Client: The target is a DUF4440 domain-containing protein from Pseudomonadota, possibly only one domain of it: MHTKALLDELVALETKLHQPSTRGDRQRLAALLHDDFREIGRSGLTYDRDQVLDALPREASPDAIHGDAFQLSLLADGLALLTYRSVRTDAQGITGSHTLRSSLWQRDTLGWRMRFHQGTPCAPFA
The binder is a nanobody, and this is the first working design: EVQLVESGGGLVQAGGSLRLFCAASGFTFSSAHMAWLRQAPGKRREWVALIASDGSTRYADSVKDRFTISRDNAKNTVSLQMNSLKPEDTAIYFCARLLPFDQFLWGQGTQVTVSS

Modelled complex:
């Protein structure tokens, strides 16, 4: 698999997860999350797949998450680490909450699904 | 339908106290992580206090030792006791549910005004 093509695919899936249309649709969200999905948030608090699926549909946040500086590491066949940085933009267009993020994506017979996500607070990007 | 309804805001003199309340509905409250955020005029909404589903708490440095967050899982409520209030605590205070991927859902907020 061409590394740039895989990077583009996983960035698209990561970005889709951050869209309100995906977060508001339990079936679409469930299709992107591995059965054993775990997250550690910026607060240090953790979530599992059931908590995500019970929470995010119909609980849309008005803030958008915008990511850039994506880097891909193919760790094994069907296992990829995606790292990037993000900012949160509120409904008034004000940016903040600078975050360094990592995601593990795992491919199975149903496609790529996010296995793990972590956000780490950081200073604004220079 | 998820709802977070704040109450208890008002006008108070510096050095005074207020207790805010949040009534929550439409989700499994006992498994949720909850928070209070605030937004002062012309500033970004900022985190104030957080209480995990297991009852553990964290506070922003600016309010530590003055504010106490608590929850009542039987009544689906979150409270914020605010003591030793300062003019810089003036803000709209929002009850919030912490969501995955660093999202928050918050209510309409309640105004707290601390006069000097």
């Amino acid at each position: 698999m061409h590394t740039k093509a895989l990077l583009d695919e996983l960035v698209a899936l990561e970005t889709k997860l951050h869209q309100p249309s995906t977060r508001g649709d339990r079936q679409r969200l469930a299709a992107l999350l591995h059965d054993d999905f775990r997250e550690i948030g910026r607060s240090g608090l953790t979530y599992d797949r059931d908590q995500v699926l019970d929470a995010l549909p119909r609980e849309a946040s008005p803030d958008a998450i915008h990511g850039d500086a994506f880097q891909l590491s193919l760790l094994a066949d069907g296992l990829a680490l995606l790292t990037y940085r993000s900012v949160r933009t509120d409904a008034q267009g004000i940016t903040g909450s600078h975050t360094l993020r990592s995601s593990l994506w795992q491919r199975d017979t149903l496609g790529w699904r996010m296995r793990f996500h972590q956000g780490t607070p950081c200073a604004p990007f220079a | 339908e998820v709802q977070l309804v704040e109450s208890g805001g008002g006008l108070v003199q510096a050095g005074g106290s207020l207790r805010l309340f949040c009534a929550a509905s439409g989700f499994t409250f006992s498994s949720a992580h909850m928070a209070w955020l605030r937004q002062a005029p012309g500033k970004r909404r900022e985190w104030v206090a957080l209480i995990a589903s297991d009852g553990s708490t964290r506070y922003a440095d600016s309010v530590k030792d003055r504010f106490t967050i608590s929850r009542d899982n039987a009544k689906n409520t979150v409270s914020l006791q605010m003591n030793s209030l300062k003019p810089e605590d003036t803000a709209i205070y929002f009850c919030a549910r912490l969501l995955p991927f660093d999202q928050f859902l918050w209510g309409q907020g309640t105004q707290v005004t601390v006069s000097s």
What does the site look like?

Consultant: It is a patch of strands edged by loops and helices. Target L45, Y47 and V52 offer greasy or aromatic surface, while target E39, E59, R42, R88 and R101 bring charge of both signs. The nanobody meets it mostly through CDR3, with help from CDR1, CDR2 and framework R44. Numbering is sequential along each chain. Nothing here was measured in a binding experiment: structures and effects alike are computed by a structure prediction model.

Client: Start in CDR3 with R97K/D102T. What do the old residues do?

Consultant: R97 forms a salt bridge with target E59. D102 forms one with target R101 and hydrogen-bonds to the backbone of target R42, though it also sits near the like-charged E39. The variant is predicted to destabilize the complex severely, so the working design stays as it was. The model finds no dependable placement for either new residue. Lysine keeps the positive charge but threonine drops the negative one, which may be the costlier change; the pair cannot prove it.

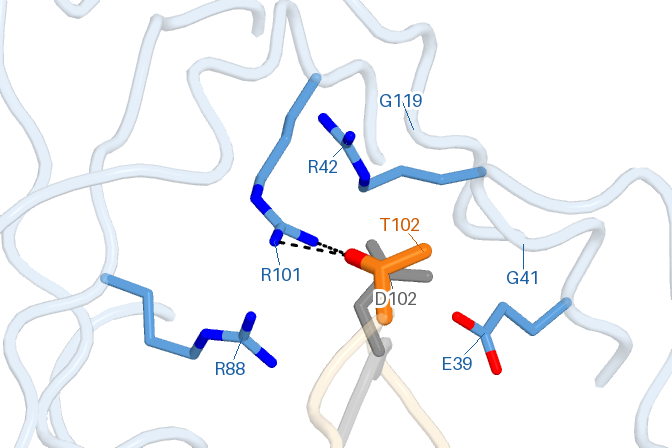
D102T, with the old side chain in gray, the new one in orange and target residues including E39, R42, R88 and R101 in blue. Only one of the repeated predictions is pictured each time, with dashes for its possible hydrogen bonds; the text follows the consensus of the predictions, so the two can differ.

Client: Then take D102 alone, as D102Y. It starts from the same contacts with target R42 and R101.

Consultant: This single edit is far inferior by the score, and it is not kept. Again the predicted interface falls apart, with no trustworthy contacts for Y102. A likely reason is charge: tyrosine is neutral and cannot replace aspartate's salt bridge with target R101.

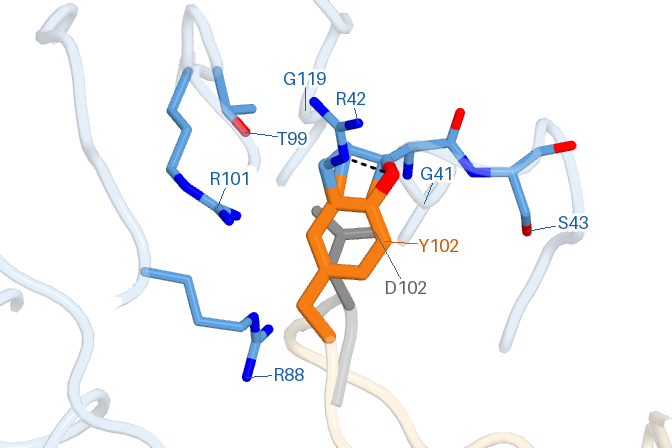
D102Y beside target residues G41, R42, R88 and R101.

Client: What about L105R, near the end of CDR3? The leucine rests against target E59.

Consultant: The edit is predicted to be harmless, with no real change either way, and the working design keeps L105. R105 only grazes target E59. Opposite charges could attract here, but the model shows no firm contact, which fits the flat result.

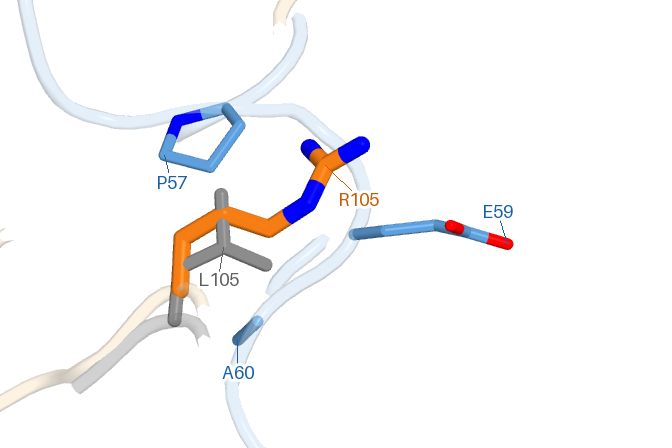
L105R near target residues P57, E59 and A60.

Client: Next is L99F/F101Y. What do those two side chains touch?

Consultant: L99 lies against target A55 and E59. F101 fills a largely greasy pocket formed by target L17, F37, L56, M114 and H117, and its backbone hydrogen-bonds to target E39. With both edits, the modelled interaction gets weaker, so neither is adopted. F99 keeps its old neighbors and adds target R58. Y101 gains a hydrogen bond to target E14 but leaves L17, F37, L56 and M114. Tyrosine's polar hydroxyl may suit that pocket poorly, though the edits are not separated.

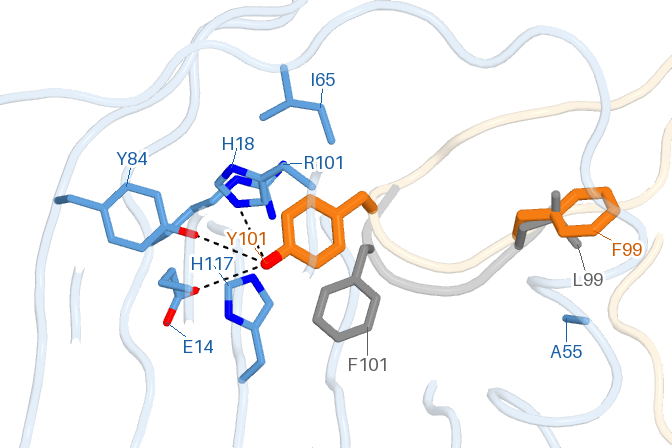
L99F and F101Y, with target residues including E14, H18, A55 and H117.

Client: Suppose F101Y comes with Q103W instead. Q103 starts with a hydrogen bond to target S61.

Consultant: That variant is predicted to be damaging too, and the working design is unchanged. Y101 now hydrogen-bonds to target E14 and H117 and keeps L17 and M114, but not F37 or L56. W103 spreads over target R23, S61, D63, I65 and R88. More contact does not mean a better score here. F101Y is common to both inferior variants, yet it is never tried alone, so its share stays uncertain.

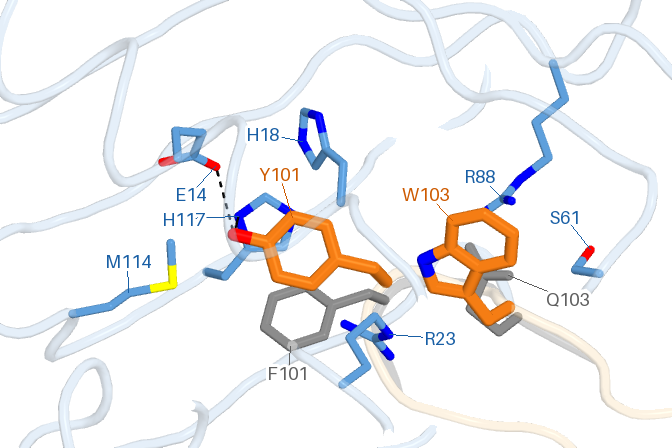
F101Y and Q103W, with target residues including E14, R23, S61, R88 and H117.

Client: Now L98E, a greasy residue swapped for an acidic one. L98 has only glancing contact with target S43, L45 and Y47.

Consultant: The edit is predicted to stabilize the complex, and E98 joins the working design. Its side chain hydrogen-bonds to target S43 and Y47, and its backbone also bonds to Y47. The likely reason is polarity: glutamate can pair with the hydroxyl-bearing serine and tyrosine, as leucine cannot.

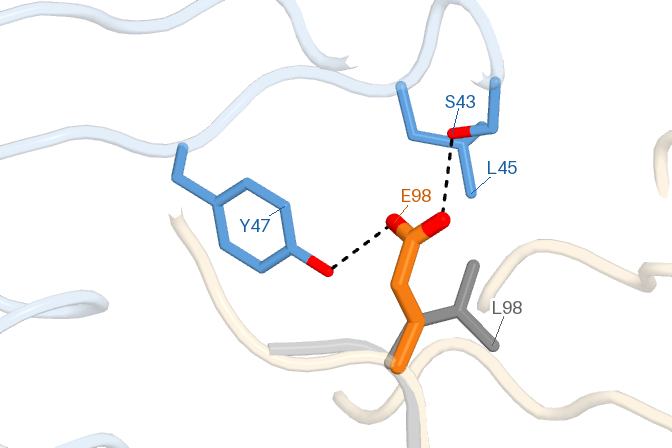
L98E facing target residues S43, L45 and Y47.

Client: With E98 in place, what does L99Y/D102Q do? L99 now touches target L56 and E59, and D102 still has its salt bridge with target R101.

Consultant: The modelled interaction gets much weaker, and the working design stands. Neither Y99 nor Q102 settles into a reliable position. Glutamine is polar but uncharged, so losing the salt bridge is a plausible cause, though L99Y may contribute.

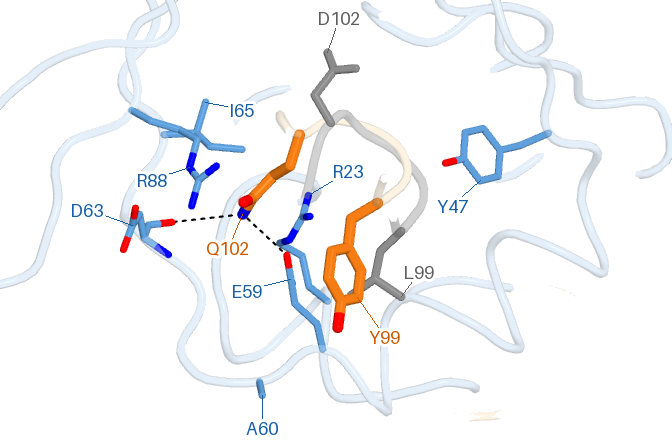
L99Y and D102Q, with target residues including Y47, E59, D63 and R88.

Client: Try F27L/R97L. F27, in CDR1, only brushes target E59, while R97 forms a salt bridge with it.

Consultant: The pair is predicted to be harmful, and it is set aside. L97 has no lasting contact with the target, and L27 merely skims target R58. The binder's V2 and L99 pick up small contacts, but R44 loses its packing on target R88. An uncharged leucine cannot keep the salt bridge with E59, which may explain the drop, although two edits changed at once.

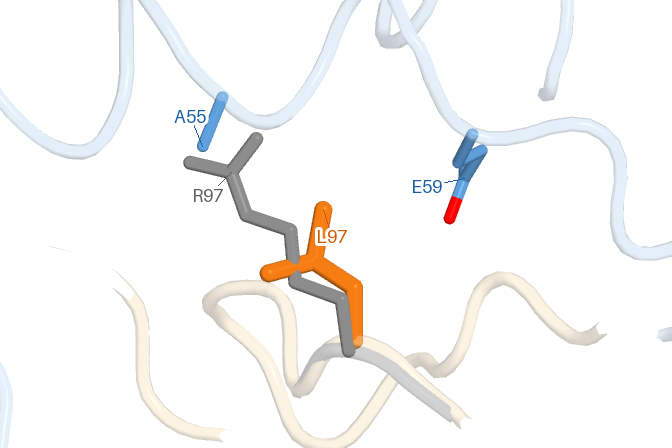
R97L near target residues A55 and E59.

Client: Move to CDR2 with R58S. The arginine's side chain hydrogen-bonds to the backbone of target S43 and lies against G44.

Consultant: On its own, this edit is inferior by the score, so R58 remains. S58 makes no lasting contact with the target. Serine is polar as well, but it is much smaller and probably falls short of the S43 backbone.

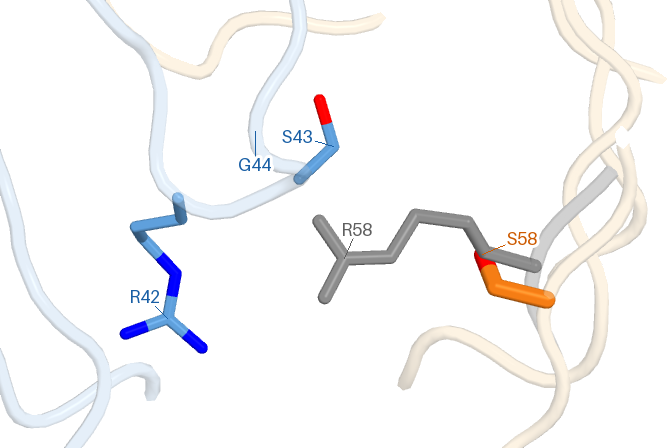
R58S near target residues R42, S43 and G44.

Client: Does D102Y fare differently now that E98 is present? D102 still bonds to target R42 and R101.

Consultant: No, it is again predicted to destabilize the complex strongly, and D102 stays. The interface is once more unresolved. The same inference holds: a neutral aromatic ring does not replace the negative charge facing target R101.

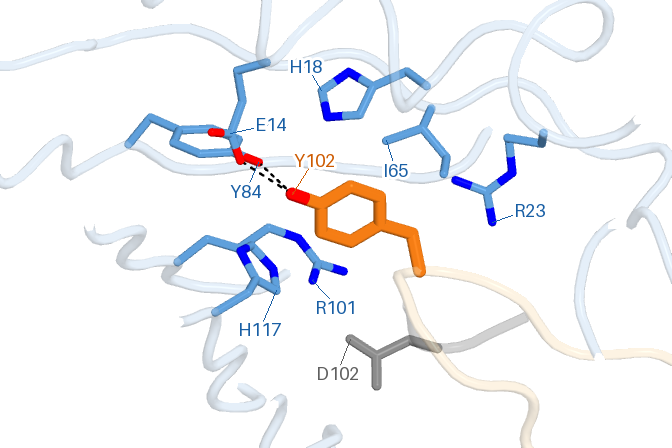
D102Y in the design carrying E98, with target residues including E14, R23, R88's neighbor I65, and R101.

Client: And A52G/D102V? A52, in CDR2, packs against target L45, and D102 keeps the contacts already described.

Consultant: This variant is predicted to be highly damaging, and the working design does not change. The nanobody shifts on the target. G52 hardly meets L45, V102 lies against target I65, and R44 loses its contacts with target R88 and I94. Valine has neither charge nor hydrogen-bonding groups in its side chain, so it cannot stand in for aspartate; how much A52G adds is unknown.

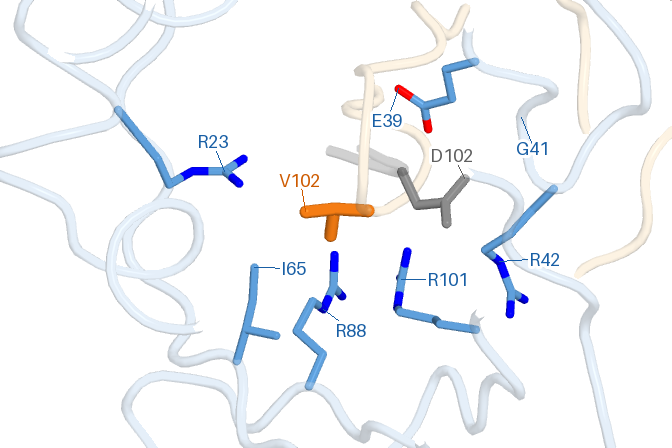
D102V, with target residues including R42, I65, R88 and R101.

Client: Next, H33Q/Q103L. H33, in CDR1, packs on target L45 and Y47; Q103 touches target R23 and hydrogen-bonds to S61.

Consultant: Together they are inferior by the score and are not carried forward. Q33 keeps L45 but loses Y47. L103 reaches target R23, E59 and R88 but gives up the S61 bond. A greasy leucine among charged residues is a plausible mismatch, but the loss at position 33 could matter as much.

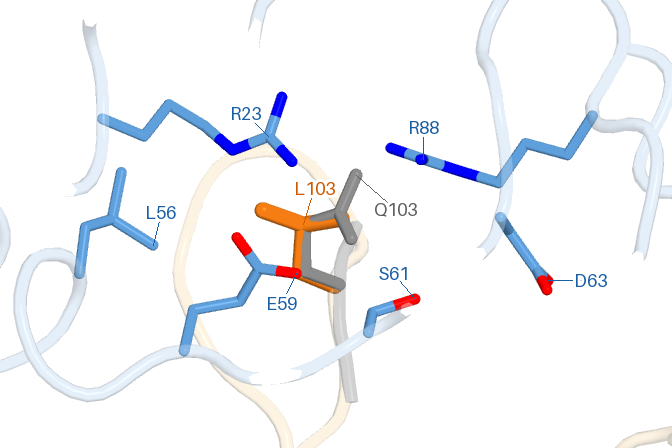
Q103L, with target residues including R23, E59, S61 and R88.

Client: What of L50I/E98K? L50, in CDR2, barely reaches target S43, while E98 hydrogen-bonds to S43 and Y47.

Consultant: The modelled interaction gets weaker, so L50 and E98 both stay. I50 remains on the fringe, near target S43 and L45. K98 packs on L45 and keeps the backbone bond to Y47, but its side chain makes neither of glutamate's hydrogen bonds. Reversing the charge probably suits this spot badly, though L50I came along with it.

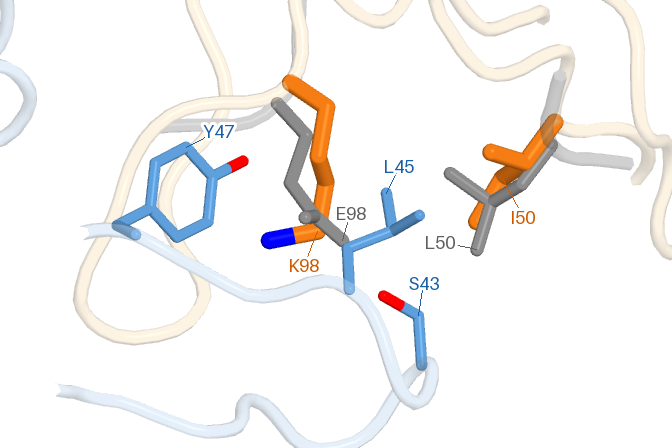
L50I and E98K near target residues S43, L45 and Y47.

Client: Now F101L/F104Y. F101 sits in its greasy pocket, and F104 scarcely meets target S61.

Consultant: The variant is predicted to be advantageous, and both edits enter the working design. L101 packs on target L17, R23, L29 and V52, with backbone hydrogen bonds to R23 and E39. Y104 gains a backbone hydrogen bond to target E59. Leucine is smaller than phenylalanine yet still greasy, which may suit the pocket. The edits are not separated, so F104Y may deserve part of the credit.

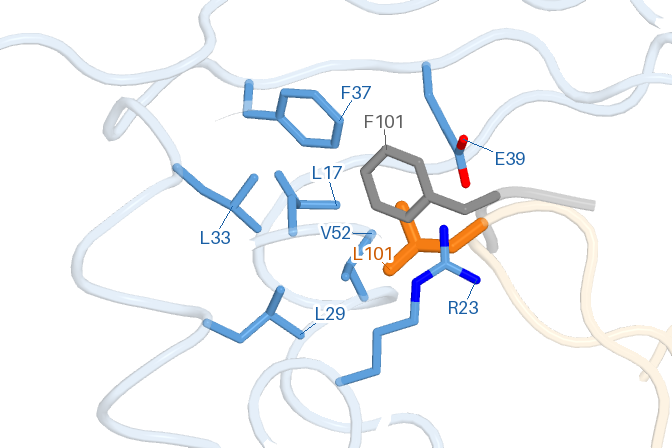
F101L, with target residues including L17, R23, L29, E39 and V52.

Client: Then H33N/S56F. H33 packs on target L45 and Y47, and S56, in CDR2, has no steady contact.

Consultant: This pair is predicted to be helpful, and it becomes the working design. N33 still packs on L45 and now hydrogen-bonds to Y47. F56 only skirts L45. Asparagine's small polar side chain may suit Y47 better than the longer glutamine did, but S56F could also contribute.

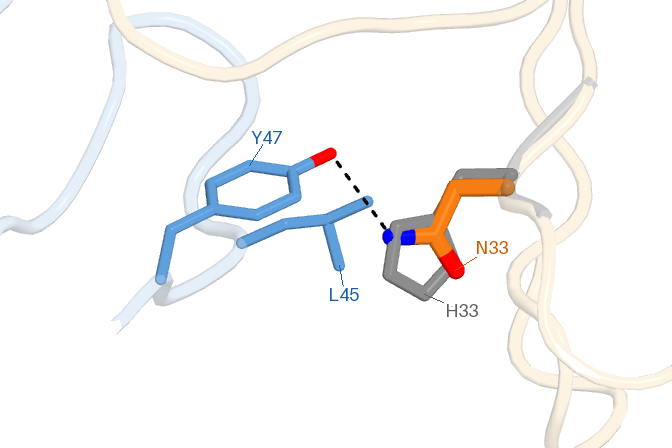
H33N facing target residues L45 and Y47.

Client: Which design comes out best overall?

Consultant: The last one, carrying H33N, S56F, L98E, F101L and F104Y. It is predicted to be far superior to the starting design, with a confidently modelled interface. Its sequence: EVQLVESGGGLVQAGGSLRLFCAASGFTFSSANMAWLRQAPGKRREWVALIASDGFTRYADSVKDRFTISRDNAKNTVSLQMNSLKPEDTAIYFCARELPLDQYLWGQGTQVTVSS

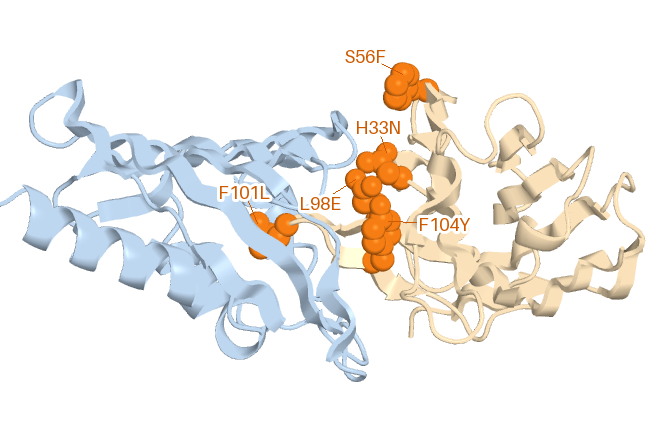
The whole final complex, with the target in pale blue, the binder in pale orange and the changed side chains as orange spheres.

Client: So what does this target want from a binder?

Consultant: The predictions favor aspartate at 102 above all. Every replacement there scores far worse, and tyrosine does so alone, twice. It faces target R42, R88 and R101, so keep the negative charge. At 98 they favor glutamate, hydrogen-bonded to target S43 and Y47; leucine is inferior, and lysine looks so in a paired test. At 58, keep a long arginine that reaches the S43 backbone, not a short serine.

Position 101 seems to want a greasy side chain. Leucine does well there and tyrosine poorly, but always alongside another edit. At 33, a small polar asparagine looks promising beside target L45 and Y47, with the same caveat. Framework R44 is never varied, but in the final model it bridges to target D63 and touches R88 and I94, so it is worth keeping. Position 105 appears forgiving. Avoid trading well-placed charges or hydrogen bonds for sheer bulk: tryptophan at 103 gains contacts without a better predicted result.